# Recognition of a response regulator receiver domain by a nanobody

A surface that mixes small hydrophobic groups with charges poses a double problem: a binder must cover the nonpolar patches without stranding polar groups away from water. The site studied here, on a response regulator receiver domain-containing protein from Sphingomonadales, combined alanine-rich helical surface, several aspartates, a short strand and a proline-containing tail.

Target sequence: MQTFLILEDEPLIAMDLKMAFEDAGYAAVTTIDNSEAISCIEQSNIEGAILDVSLGGGETCRKTADCLSERKIPFILHTGDLDRVGESLRAIDAPVIAKPRPADDVIAALLTLLGSTKPPVETH

Starting nanobody sequence: QVQLVESGGGSVQAGGSLRLSCAASGQTFSIVTMGWFRQAPGKEREGVAALNRVIDKTYYADSVKGRFTVSLDNAKNTVYLQMNSLKPEDTALYYCAALVPTLLPSGRIDFDDYWGQGTQVTVSA

The two are predicted to dock like this:
């Protein structure tokens, strides 16, 4: 079973994403800050991630994004603060989805990105 | 760019069945979701049924559950709507729609909707 990381400090958004992954047949781990997310990456086999840019306490997802990039784990950014994307993440080469967006659409975008990093499987 | 062409509309008596088809052409690899909307005269457009092909999930309006079935033929890039036990309330112009995420040069993913021209379904009492 593939496991995905969610970095999101808003509990209802995190739960919507977790439920969308689980409904699609995947496992998902929700985390609220960089320390928790990095521990999860180190202790679990994470296949991909969805990161909120703005976290509590004025923190951004930068440390987690750097960790994922170092390990070549694909991820997308999911933010309501598009201005902060330009400030915080210019060095990070990752796709960005603006909030709000239905959780099913967000996870489908990540799963499509996973297909782009590996040869596509012919389904038709 | 994605183009959608609906077919299969027509007139039927209540209790009857129709099967709508929507053929997609162009950059169809990008489509995440295909679905059906309808608009009756004097009413707002409403979602009827949809299929997310990436997560293999279907969605139905409460008013059509158990009567309508959405399916996809990936080889033909064609989505179908099988409509059974039709009611006069199902009379509407039915539109096919496709949801396409696009990665812009800026790194932003925009979700674009593409629409067909619509096909008329008329259900007589």
């Amino acid at each position: 079973m593939q496991t995905f990381l969610i970095l999101e400090d808003e509990p209802l958004i995190a739960m919507d994403l977790k439920m969308a992954f689980e409904d699609a047949g995947y496992a998902a781990v929700t985390t609220i800050d960089n320390s928790e997310a990095i521990s999860c990456i180190e202790q679990s086999n994470i296949e991909g991630a969805i990161l909120d840019v703005s976290l509590g306490g004025g923190e951004t997802c930068r440390k987690t994004a750097d960790c994922l990039s170092e390990r070549k784990i694909p991820f997308i950014l999911h933010t309501g603060d598009l201005d902060r994307v330009g400030e915080s993440l210019r060095a990070i080469d990752a796709p960005v989805i603006a909030k709000p967006r239905p959780a099913d659409d967000v996870i489908a975008a990540l799963l499509t990105l996973l297909g782009s990093t590996k040869p596509p499987v012919e389904t038709h | 760019q994605v183009q959608l062409v609906e077919s299969g509309g027509g007139s039927v008596q209540a209790g009857g069945s129709l099967r709508l088809s929507c053929a997609a052409s162009g950059q169809t690899f990008s489509i995440v979701t295909m679905g059906w909307f309808r608009q009756a005269p004097g009413k707002e457009r409403e979602g009827v049924a949809a299929l997310n092909r990436v997560i293999d999930k279907t969605y139905y309006a409460d008013s059509v559950k158990g009567r309508f079935t959405v399916s996809l033929d990936n080889a033909k890039n064609t989505v179908y709507l099988q409509m059974n036990s039709l009611k006069p309330e199902d009379t509407a112009l039915y539109y096919c729609a496709a949801l396409v995420p696009t990665l812009l040069p800026s790194g932003r993913i925009d979700f674009d909707d593409y629409w067909g021209q619509g096909t008329q379904v008329t259900v007589s009492a």

Every structure and binding effect described here was predicted by computation, not measured. Residues are numbered sequentially along each chain, not by an antibody scheme. All replacements were in the binder, each set made on the best design so far.

## 1. Phe29Ser, Val32Ile and Pro101Leu

In the starting binder, Val32 of CDR1 grazed target Ala108, while Phe29 and Pro101 of CDR3 had no stable partner. Replacing all three had a positive predicted effect, and the changes were kept. In a shifted pose, Ile32 rested against target Asp105 and Leu101 against target Ala109; Ser29 remained unengaged. Added nonpolar contact with the helix may have helped, although no replacement was tested alone.

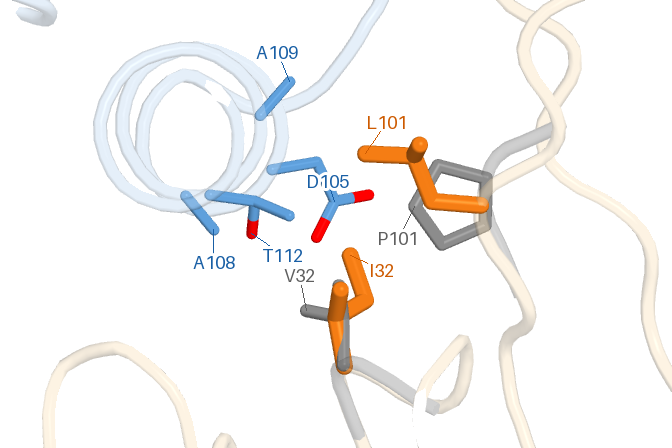
Val32Ile and Pro101Leu, with old side chains in gray, new ones in orange, and target Asp105, Ala108, Ala109 and Thr112 in blue. Each close-up shows one of several predicted models, with close polar atoms joined by dashes; the text follows the consensus of the predictions, so the two can differ.

## 2. Gly107Leu

Gly107 of CDR3 formed a backbone hydrogen bond with Val96 in the target strand. With leucine here the predicted effect was positive, giving a new best design so far. Leu107 preserved that bond and also lay against target Asp93 and Ala94, probably covering loop surface that glycine could not reach.

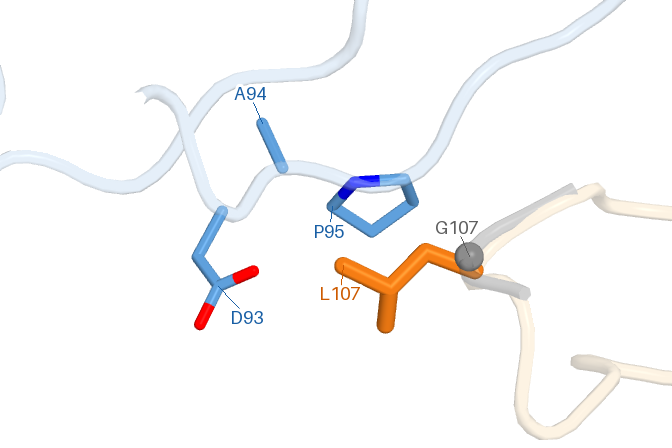
Gly107Leu beside target Asp93, Ala94 and Pro95.

## 3. Arg108Phe, Ile109Phe and Phe111Gln

In CDR3, Arg108 brushed target Leu82 and Val96. Ile109 covered target Pro95 and Ile97 and bonded to the Val96 backbone, while Phe111 met target Ile97, Arg101 and Asp105. The predicted effect was negative, and the design was dropped.

The pose moved, and both new phenylalanines found packing partners. Gln111 hydrogen-bonded to target Arg101 but no longer covered Ile97 or Asp105, a loss that may have outweighed the gains.

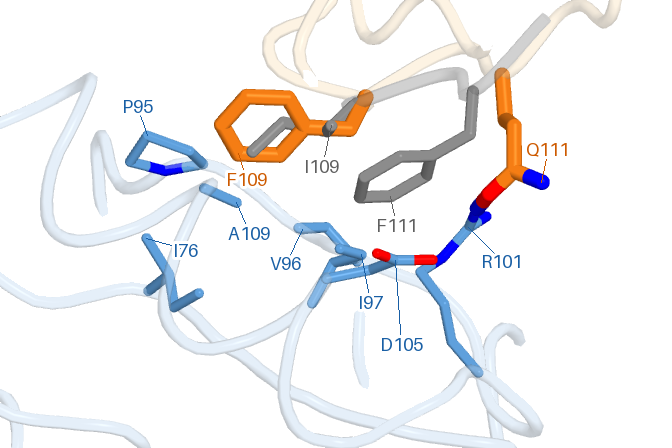
Ile109Phe and Phe111Gln among target Pro95, Val96, Ile97, Arg101, Asp105 and Ala109.

## 4. Lys57Arg, Leu99Asn and Ile109Glu

Lys57 of CDR2 formed salt bridges with target Asp23 and Asp104, Leu99 of CDR3 skimmed target Arg101 and Asp105, and Ile109 lay along the target strand. This combination had a strongly negative predicted effect and was discarded. No reliable pose emerged. Placing a carboxylate against nonpolar target Pro95 and Ile97 was one plausible cost, but the other replacements may have contributed.

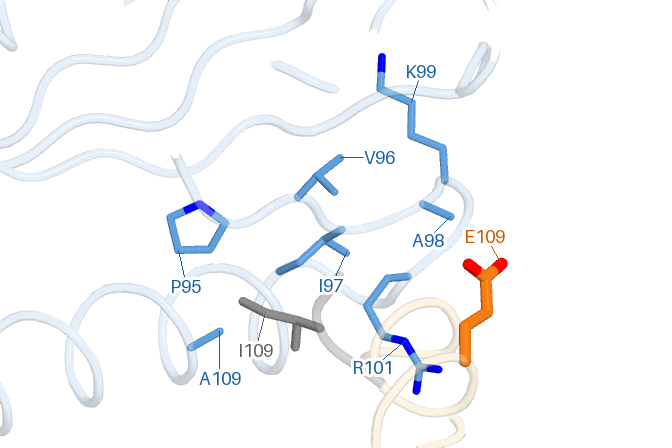
Ile109Glu, laid onto the earlier pose, near target Pro95, Val96 and Ile97.

## 5. Val54Ile, Asp56Gly, Leu107Gly and Asp112Tyr

Val54 of CDR2 sat on target Ala108 and Leu111, and Leu107 on target Asp93 and Ala94. Binder Asp56 and Asp112 made no lasting contact. Together the replacements gave a positive predicted effect, and all were carried forward.

Ile54 retained the helix contacts and added a backbone hydrogen bond to target Lys118. Gly56 lightly met the same tail, and binder Ile55 gained target Ala108. Gly107 kept only its backbone bond, and Tyr112 found no steady partner. Better engagement of helix and tail may have compensated for losing Leu107.

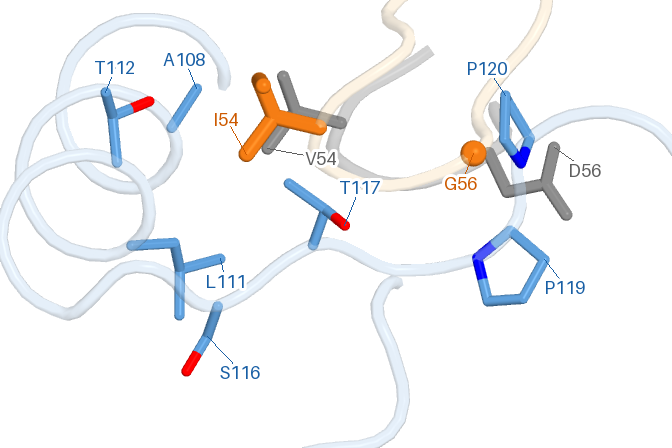
Val54Ile and Asp56Gly with target Ala108, Leu111, Pro119 and Pro120.

## 6. Ile32Val

Ile32 leaned on target Asp105. Restoring valine left predicted binding essentially unchanged, and isoleucine stayed. Val32 only grazed target Ala108, suggesting that the Asp105 contact from this position contributed little.

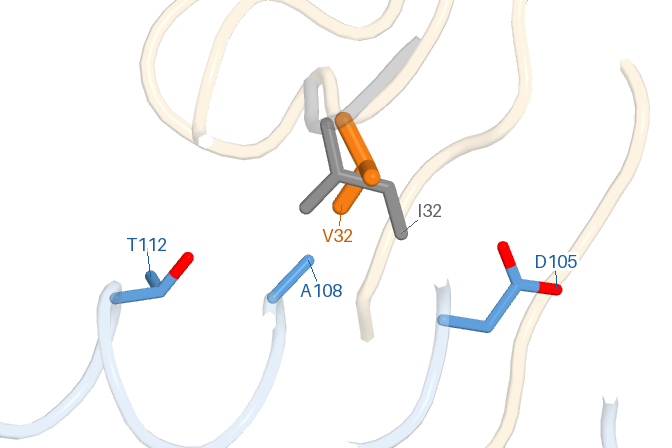
Ile32Val near target Asp105, Ala108 and Thr112.

## 7. Ile109Tyr

Ile109 still joined packing on target Pro95 and Ile97 with the backbone bond to Val96. The predicted effect of tyrosine was neutral, and it was not adopted.

The binder nevertheless repositioned, bringing Tyr109 onto target Leu113, Ser116 and Thr117. The bonds to target Val96 and Lys118 disappeared, while binder Asn52 bonded to the backbone of target Asp104. The new contacts apparently balanced those lost.

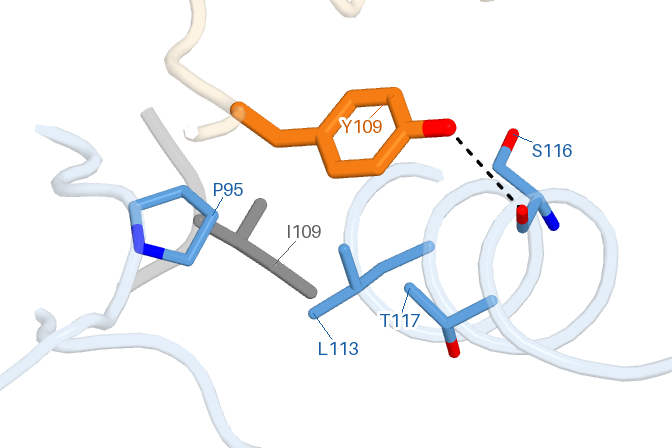
Ile109Tyr, with the old binder laid onto the new pose, near target Pro95, Leu113, Ser116 and Thr117.

## 8. Arg53Ile

Arg53 of CDR2 made only glancing contact with target Lys118. Isoleucine produced no appreciable predicted change, so the best design so far stood. Ile53 met the lysine just as lightly, consistent with a peripheral position where charge mattered little.

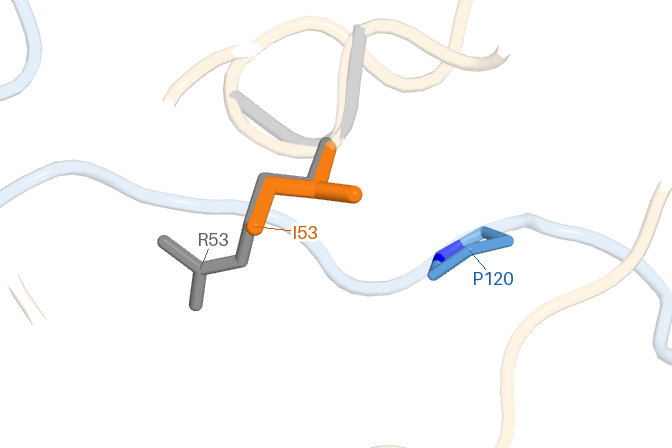
Arg53Ile beside target Pro120.

## 9. Arg53Asn, Ile54Leu and Leu103Gly

Next to the lightly engaged Arg53, Ile54 linked the target's helix and tail; Leu103 of CDR3 covered target Pro95. A large negative predicted effect ruled this design out. The binder could not be placed with confidence. Removing the Leu103 side chain or altering the branching at position 54 could have disrupted packing, but the causes were inseparable.

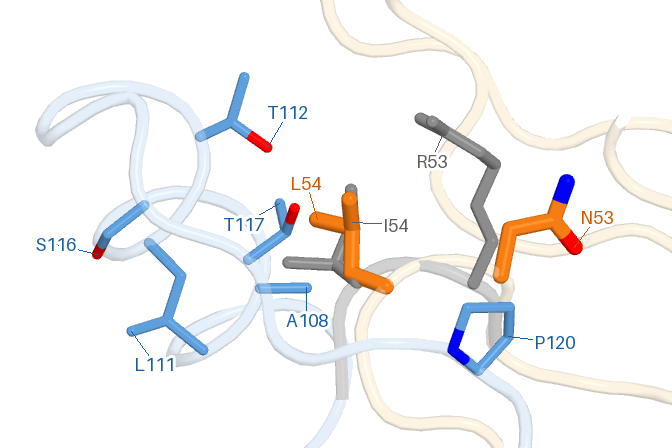
Ile54Leu and Arg53Asn with target Ala108, Leu111, Thr112 and Pro120.

## 10. Leu103Asp

Here Leu103, the partner of target Pro95, was replaced alone. The predicted effect was strongly negative, and leucine was retained. Asp103 held no stable contact, and new packing by binder Tyr59 and Leu101 did not compensate. The proline ring probably needed a nonpolar cover, which a short, charged side chain could not supply.

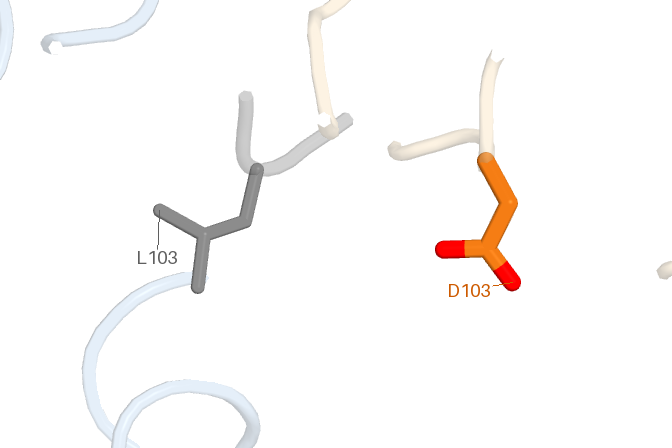
Leu103Asp, with the old binder laid onto the new pose and no target residue near enough to draw.

## 11. Arg53Leu

Arg53, at the fringe of target Lys118, was exchanged for leucine. Predicted binding stayed about level, and arginine remained. Leu53 merely brushed target Lys118 and Pro120, presumably burying too little surface to matter.

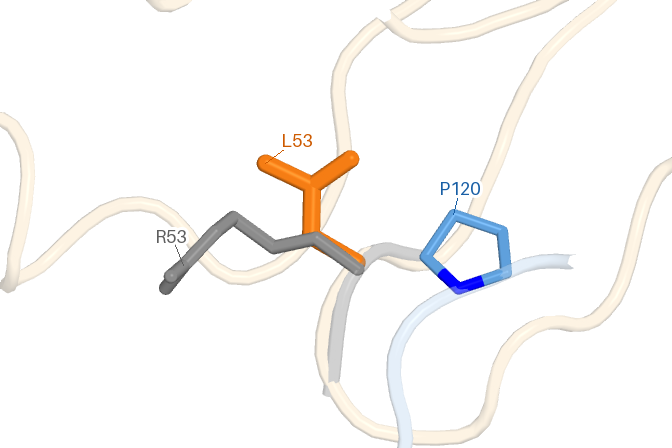
Arg53Leu beside target Pro120.

## 12. Ile32His, Ile54Ser and Gly107Val

Ile32 contacted target Asp105, Ile54 covered target Ala108 and Leu111, and Gly107 bonded to target Val96. Their joint replacement was sharply negative in predicted effect and was rejected. No trustworthy pose remained to inspect. A small, polar serine would suit the nonpolar helix patch poorly, though it could not be singled out as the cause.

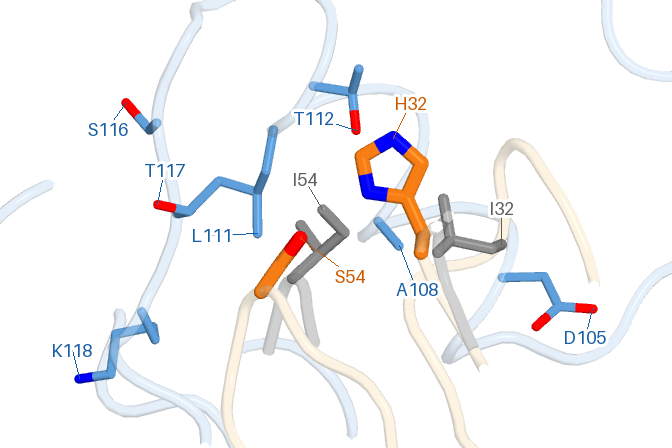
Ile54Ser and Ile32His, laid onto the earlier pose, near target Asp105, Ala108, Leu111 and Lys118.

## 13. Leu51Ala, Ile54Val and Ile55Phe

Within CDR2, Leu51 touched target Pro120, Ile54 spanned helix and tail, and Ile55 nestled among target Ala24, Asp104, Ile107 and Ala108. The predicted effect was negative, so none of the replacements was kept.

Phe55 additionally reached target Leu111, but the pose shifted and Ala51 and Val54 lost the tail. Binder Lys57 lost its salt bridge to target Asp23, and binder Tyr59 its hydrogen bond to target Asp104. Redistributing bulk may have pulled these polar pairs out of alignment.

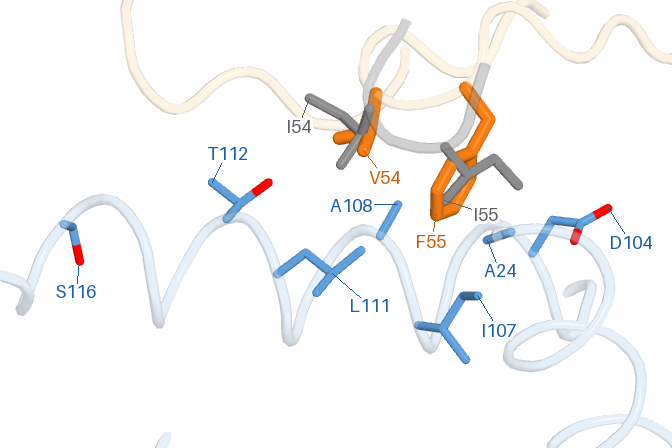
Ile55Phe and Ile54Val among target Ala24, Asp104, Ile107, Ala108 and Leu111.

## 14. Leu101His

Leu101 rested on target Ala109. Histidine brought a large negative predicted effect and was set aside. In an altered pose, His101 met target Thr112 instead, and several contacts vanished, including the backbone bond to target Lys118. The polar ring was probably a poor match for the alanine methyl group.

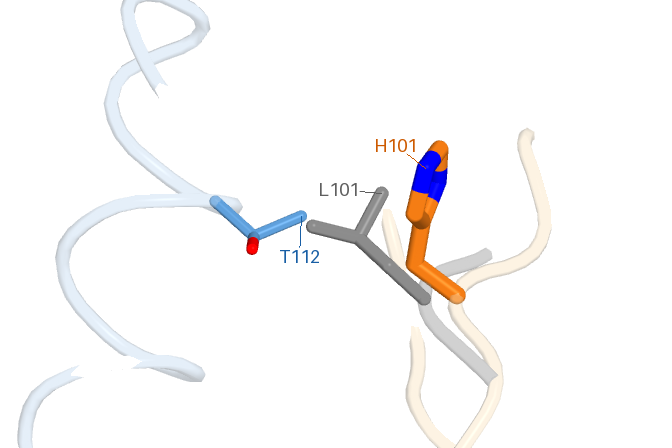
Leu101His, with the old binder laid onto the new pose, beside target Thr112.

## 15. Leu99Ser

Leu99 only skimmed target Asp105. For serine, the predicted effect was strongly negative, and leucine stayed. No dependable pose was found. So slight a contact did not explain the result; Leu99 may instead have supported the shape of CDR3.

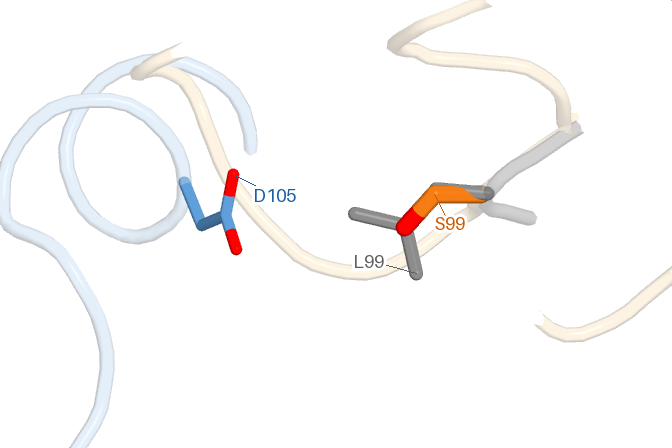
Leu99Ser, laid onto the earlier pose, near target Asp105.

## What the predictions favored

Design 5 was the best overall, with predicted binding far better than at the start and a confidently modelled interface. It carried Phe29Ser, Val32Ile, Val54Ile, Asp56Gly, Pro101Leu and Asp112Tyr.

Final nanobody sequence: QVQLVESGGGSVQAGGSLRLSCAASGQTSSIITMGWFRQAPGKEREGVAALNRIIGKTYYADSVKGRFTVSLDNAKNTVYLQMNSLKPEDTALYYCAALVLTLLPSGRIDFYDYWGQGTQVTVSA

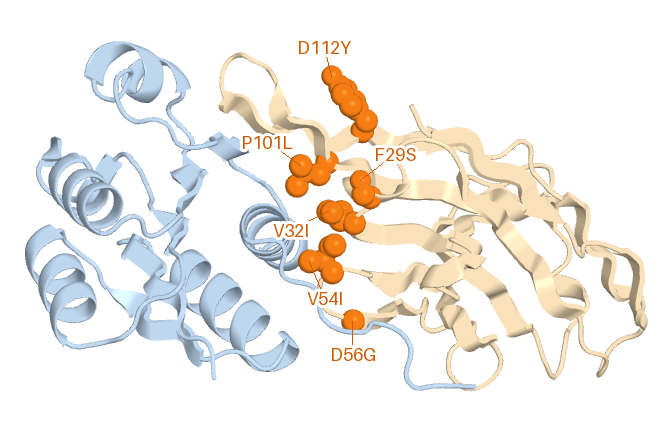
The final complex, with the target pale blue, the binder pale orange and side chains differing from the start as orange spheres.

The predictions favored aliphatic side chains over the target's nonpolar patches. The clearest cases were binder Leu101 on target Ala109 and binder Leu103 on target Pro95, along with Leu99, whose role may have been structural. Support for Ile54 and Ile55 on the target helices, and for aromatic Phe111 on target Ile97, came only from combined replacements.

Around this packing, the favored pose paired binder Lys57 with target Asp23 and Asp104, and binder Tyr59 with target Asp104. Backbone bonds ran from binder Gly107 and Ile109 to target Val96, and from binder Ile54 to target Lys118. Binder positions 32 and 53 tolerated aliphatic alternatives, and position 109 accepted tyrosine in a different pose.

The predictions argued most directly against polar or charged side chains at binder positions 99, 101 and 103, and also against combinations that gained aromatic bulk at the expense of established packing and polar bonds.